Nanobody design against a bacterial YlxR domain-containing protein

The target is a bacterial YlxR domain-containing protein, with the sequence: MPGPVRTCISCRAKKHPNELIRFNLDADHSLTINARARTGRSFYICQNRDCLNSATAKDACRVLKSPVTAEALATAIQNPLCQQR

The starting nanobody, numbered sequentially along its chain like the target, is: DVQLVESGGGLVQAGGSLRLSCAASGFTFSDYSMYWGRQAPGKGREWVSGISSDGSATAYASSVKGRFTISRDNAKNTLYLQMNNLKPEDTALYYCVKAEISIGPGGRVRILSAYWGQGTQVTVSS

All structures and outcomes here are computed rather than measured, with each swap's effect inferred from a predicted model of the complex.

The first trial is A57L/T58Q/A99L, and the predicted verdict is destabilizing for binding. In CDR2, Leu57 adds the target's His29 and Leu31 to alanine's contact with Ala72, while Gln58 keeps the backbone hydrogen bond to target Leu31. In CDR3, Leu99 newly reaches target Gln78. However, binder Tyr35 loses its hydrogen bond to the backbone of target Ala74. No single swap can be blamed, and the starting design remains the baseline.

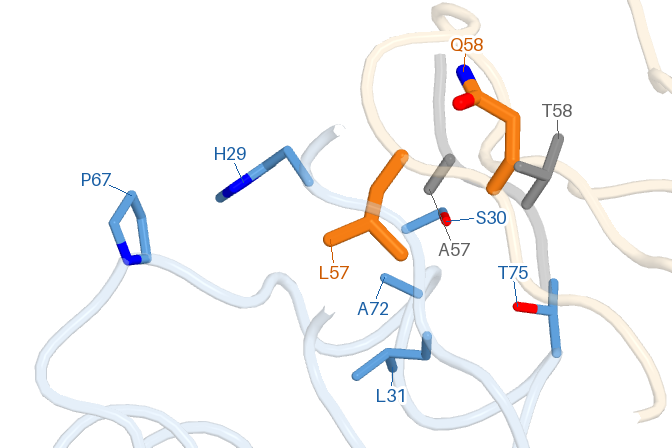
A57L and T58Q near target His29, Leu31 and Ala72, with old side chains gray, new ones orange and target residues blue. Each close-up shows one of several predicted models, with close polar atoms joined by dashes; the text goes by what most predictions agree on, which may be fewer bonds.

Against the target, S33T makes for a better predicted binder. Ser33 in CDR1 has no consistent contact, whereas Thr33 hydrogen-bonds to Glu71 and rests against Thr75, both on a target helix. Binder Asp54 also no longer sits close to the like-charged Glu71. Threonine keeps the hydroxyl and adds a methyl group, which plausibly lets it bond and pack at once. This variant becomes the baseline.

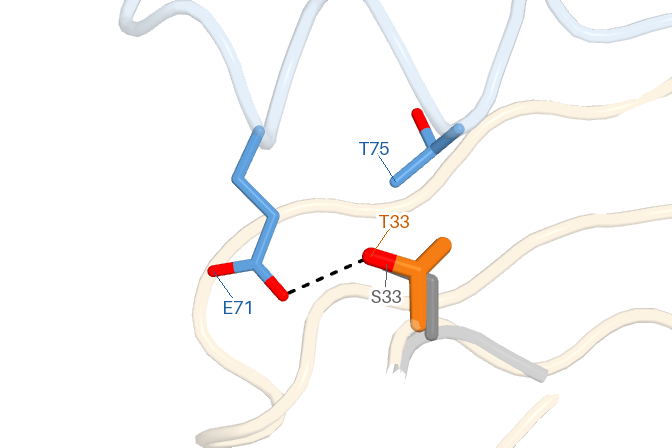
S33T beside target Glu71 and Thr75.

V109H is expected to weaken binding greatly, and the model cannot place the variant reliably. Val109 in CDR3 nestles against the target's Ala70, Leu73 and Ala74 and forms a backbone hydrogen bond with Ala55. A larger, polar ring probably fits this nonpolar patch poorly. Valine stays.

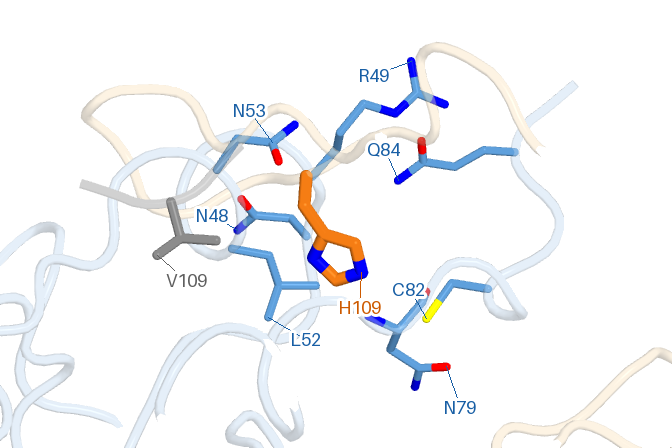
V109H laid onto the earlier design's pose, near target Leu52, Asn53 and Asn79.

With Y32H/I51Y/R108S in place, the binder is predicted to hold the target more loosely. Binder positions 32 and 51 are marginal to the interface before and after. In CDR3, Ser108 still touches target Thr56 but gives up arginine's contact with Ser54 and its hydrogen bond to the Asn53 backbone. Binder Thr33 and Ser53 also lose their hydrogen bonds to target Glu71, and Asp54 is again near that acid. These losses may all contribute, and the baseline is unchanged.

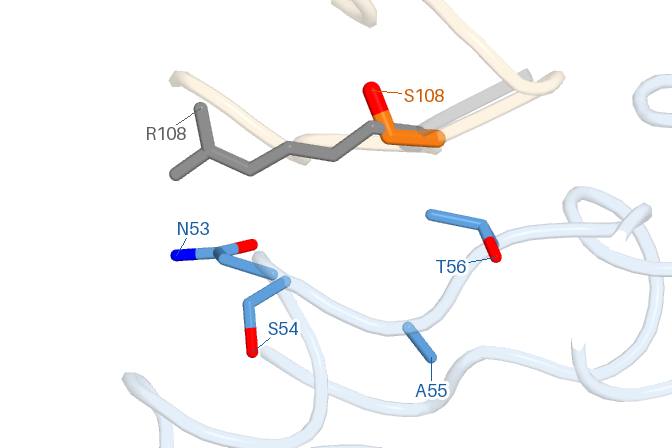
R108S beside target Asn53, Ser54 and Thr56.

For S52G/A57Y/I103Y/V109L, the predicted verdict is strongly destabilizing, with no dependable model of the complex. In the baseline, binder Ser52, Ala57 and Ile103 lie against target Glu71, Ala72 and Ala70 respectively, with Val109 alongside. The swaps remove one side chain and enlarge the others, which may crowd the helix, but their effects cannot be separated. None is kept.

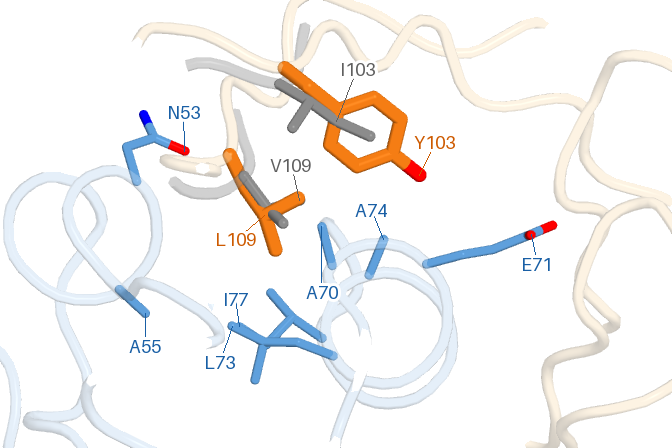
V109L and I103Y near target Ala70, Leu73 and Ala74.

Against the target, R108Y makes for a much worse predicted binder. Tyr108 keeps arginine's hydrogen bond to the backbone of target Asn53 and its contacts with Ser54 and Thr56, and even packs against Asn53. The contacts do not explain the drop. Arginine stays.

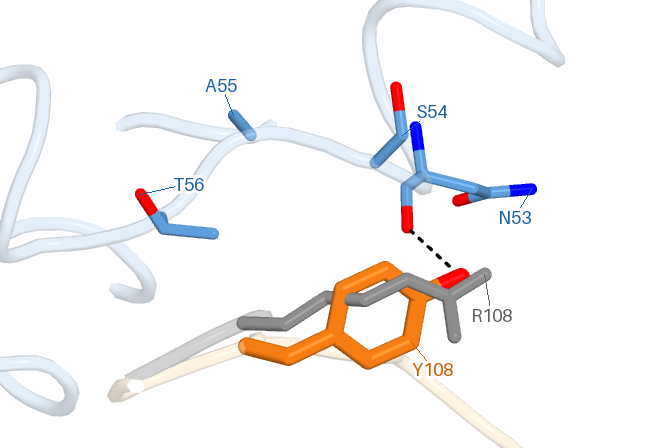
R108Y beside target Asn53, Ser54 and Thr56.

I111V is expected to leave binding about as it is. In the current baseline, CDR3 Ile111 touches target Pro80, and the shorter valine also meets Ile77 and Asn79, while framework Trp116 loses contact with target Leu81. The changes may simply offset each other, and isoleucine is retained.

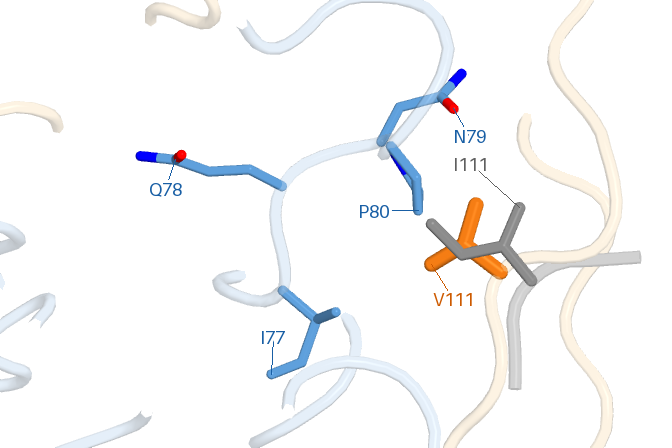
I111V near target Ile77, Asn79 and Pro80.

Once T33F/G50Q/I111H is introduced, predicted binding is far looser and the binder's position is uncertain. Phe33 lacks the hydroxyl that bonds to target Glu71. Gln50 adds a side chain where CDR2 glycine just grazes target Thr75, and His111 replaces the nonpolar contact with target Pro80 by a polar ring. Any of these could be responsible, and the baseline stands.

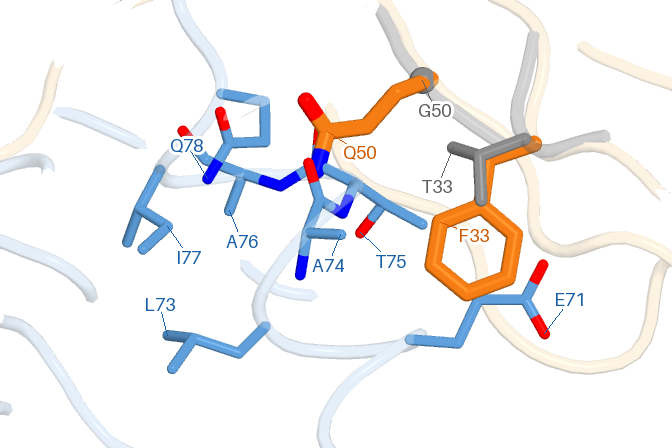
T33F and G50Q laid onto the earlier design's pose, near target Glu71 and Thr75.

The variant G50W/I101Q/G106L is predicted to be strongly destabilizing for binding, and it yields no trustworthy complex. Trp50 brings a large ring to the glycine site near target Thr75, and Gln101 makes a CDR3 contact with target Ala74 polar. Leu106 replaces a glycine whose backbone bonds to target Ala57 and Lys58. Either glycine may have little room for a side chain, though neither is tested alone. The swaps are dropped.

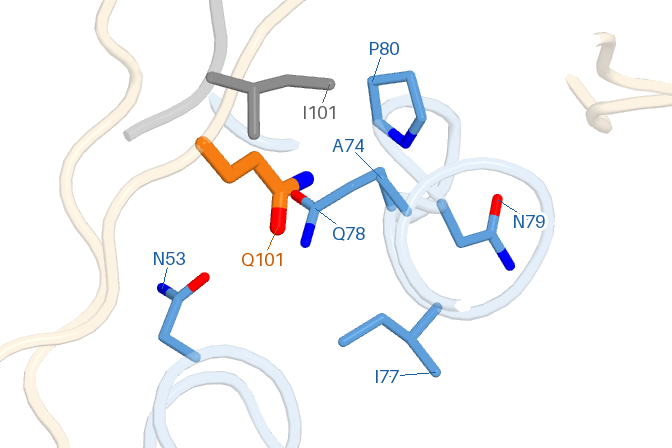
I101Q laid onto the earlier design's pose, near target Ala74, Ile77 and Gln78.

Against the target, S52T/A57L/I101F makes for a better predicted binder. Thr52 adds target Ala72 to serine's contact with Glu71, Leu57 spans target Leu31 and Ala72, and Phe101 covers target Glu71 as well as Ala74. Binder Trp47 and Trp116 gain target Cys82, and Ile111 gains Ala74. Broader packing seems to outweigh the loss of Tyr35's bond to target Ala74 and some contact with Thr75. A57L also appears in the weaker first trial, so the credit belongs to the set, which becomes the baseline.

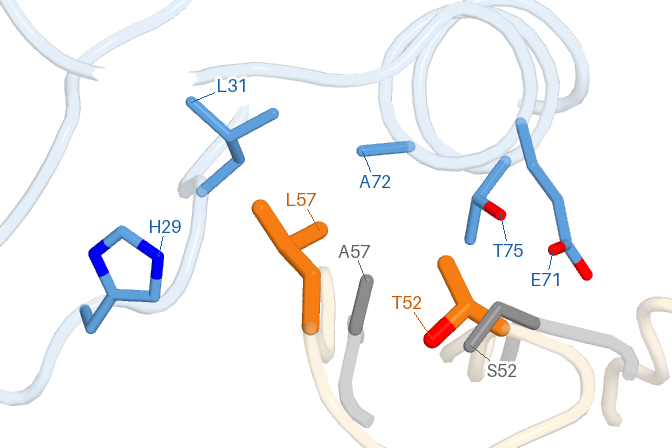
S52T and A57L near target Leu31, Glu71 and Ala72.

Y32S/T58Q/S113E/A114S is expected to improve binding. In CDR3, Glu113 forms a salt bridge with target Arg85 where serine had no steady partner, and Ser114 now brushes target Gln78. Ser32, like tyrosine, only skims target Glu71, and Gln58 preserves the backbone bond to target Leu31. Binder Thr33 also gains packing against Glu71. The new charge pair is a plausible cause, although it is not isolated. All these swaps enter the baseline.

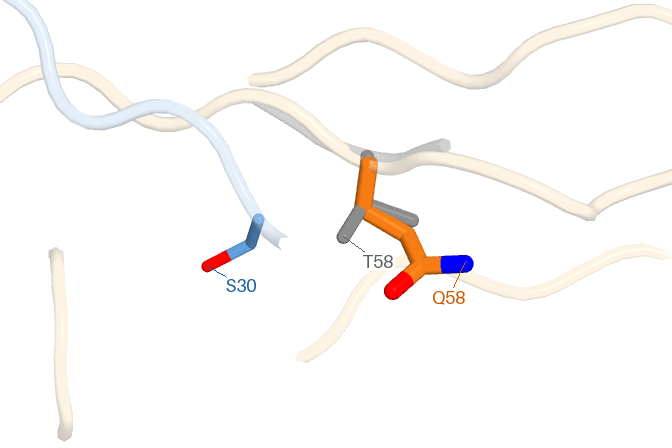
T58Q beside target Ser30.

With G107Y in place, the binder is predicted to bind more loosely. Tyr107 keeps glycine's backbone hydrogen bond to target Ala57, but neighboring Gly106 loses its bonds to target Ala57 and Lys58. Glycine allows backbone shapes that other residues resist, so a side chain here probably distorts this stretch of CDR3. Glycine stays.

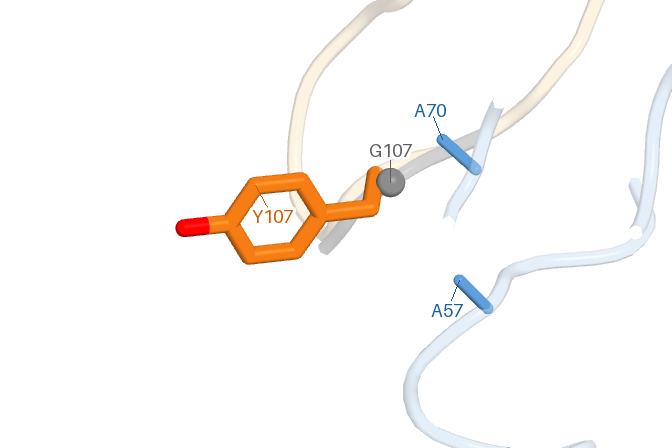
G107Y near target Ala57 and Ala70.

For T52N/E100D/R108E/V109D, the predicted verdict is strongly destabilizing, and no convincing binding mode emerges. Asn52 replaces the threonine lying against target Glu71 and Ala72, Asp100 shortens a residue at the fringe of target Gln78, and Glu108 reverses the charge beside target Ser54. Asp109 puts a charge on the nonpolar patch around target Leu73, which is a likely but unconfirmed culprit. The baseline is unchanged.

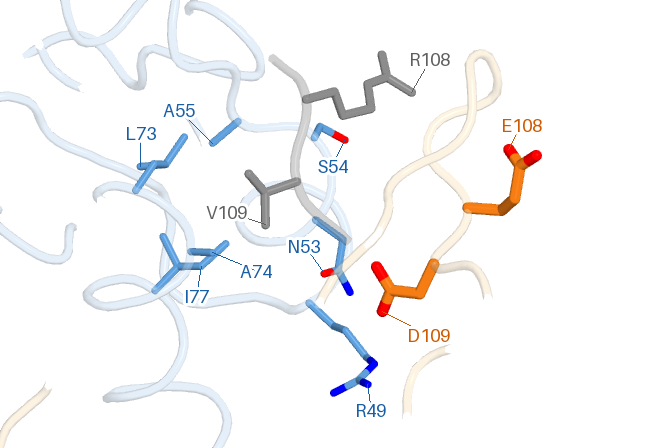
V109D and R108E laid onto the earlier design's pose, near target Ser54, Ala55 and Leu73.

Against the target, I103W/G107N/R108K/I111F makes for a worse predicted binder. Trp103 still meets only target Ala70, and Lys108 adds target Asn53 to arginine's contact with Ser54. Phe111 keeps the packing against target Ala74, Ile77, Gln78 and Leu81 but loses the backbone bond to Asn53 that Ile111 makes in this baseline. Asn107 and Gly106 lose their bonds to target Ala57, and Thr33 and Phe101 stop packing against target Glu71. The extra bulk may unsettle CDR3, and the set is dropped.

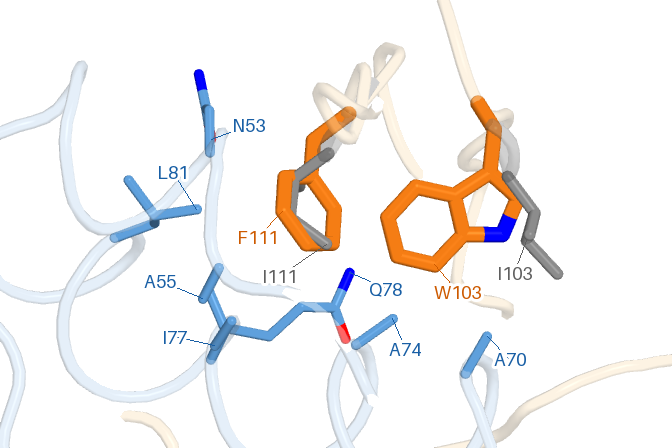
I111F and I103W near target Ala70, Ala74, Ile77 and Leu81.

F101L/R108L/E113T is expected to weaken binding. Leu101 only grazes target Ala74 and misses Glu71, and Thr113 gives up the salt bridge with target Arg85. Leu108 touches target Thr56 as well as Ser54, but binder Gly106 and Val109 lose their backbone bonds to the target. The losses fit the result without singling out a swap, and the baseline stands.

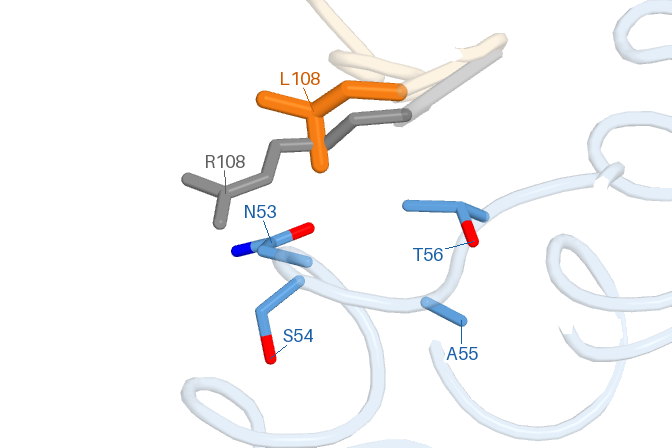
R108L beside target Ser54 and Thr56.

Once A59P/F101G/G107L is introduced, predicted binding is far looser, with no reliable placement on the target. Pro59 replaces an alanine touching target Leu31 and Ala76, and it may disrupt the strand pairing made by its neighbors. Gly101 removes the ring covering target Glu71 and Ala74, while Leu107 adds bulk at the glycine bonded to target Ala57. The causes cannot be separated, and none of the swaps is kept.

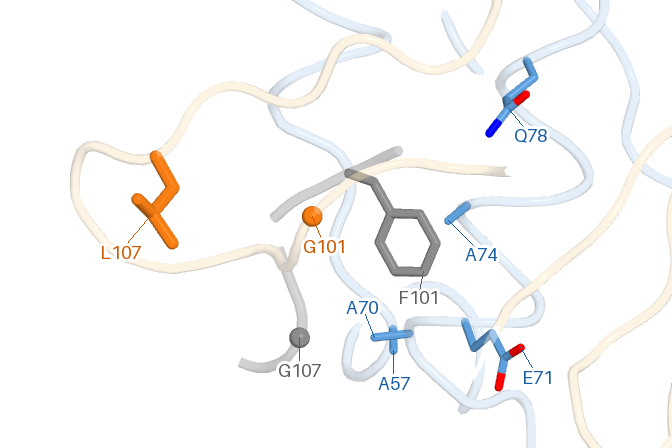
G107L and F101G laid onto the earlier design's pose, near target Ala57, Glu71 and Ala74.

The best design overall carries Y32S/S33T/S52T/A57L/T58Q/I101F/S113E/A114S. It is predicted to bind far better than the start, and its interface is modelled with confidence. Its sequence is: DVQLVESGGGLVQAGGSLRLSCAASGFTFSDSTMYWGRQAPGKGREWVSGITSDGSLQAYASSVKGRFTISRDNAKNTLYLQMNNLKPEDTALYYCVKAEFSIGPGGRVRILESYWGQGTQVTVSS

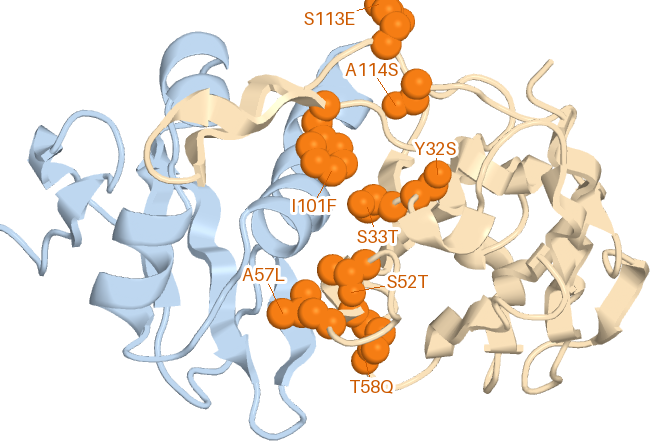
The final complex, with the target pale blue, the binder pale orange and side chains that differ from the start shown as orange spheres.

The predictions favor a binder that covers the target's helical face from Ala70 to Cys82. Target Glu71 suits small hydroxyl-bearing side chains at binder positions 33, 52 and 53, and Thr33 is the only gain traced to a single swap. Nonpolar packing comes from Leu57, Phe101, Ile103, Val109 and framework Trp47, with isoleucine or valine at 111. Binder Gln58, Tyr60 and Ser62 pair through their backbones with the target strand at Leu31 and Ile33. At the edges, the models favor complementary charges, with binder Lys65 against target Asp26 and Asp28, and binder Glu113 against target Arg85.

In CDR3, the predictions favor keeping Gly106, Gly107, Arg108 and Val109, a stretch whose backbone bonds to the target's Ala55, Ala57 and Lys58. They disfavor tyrosine at 107 or 108 and larger or polar residues at 109. On weaker evidence from combined swaps, they also disfavor a side chain at 50, proline at 59 and the loss of the large nonpolar group at 101.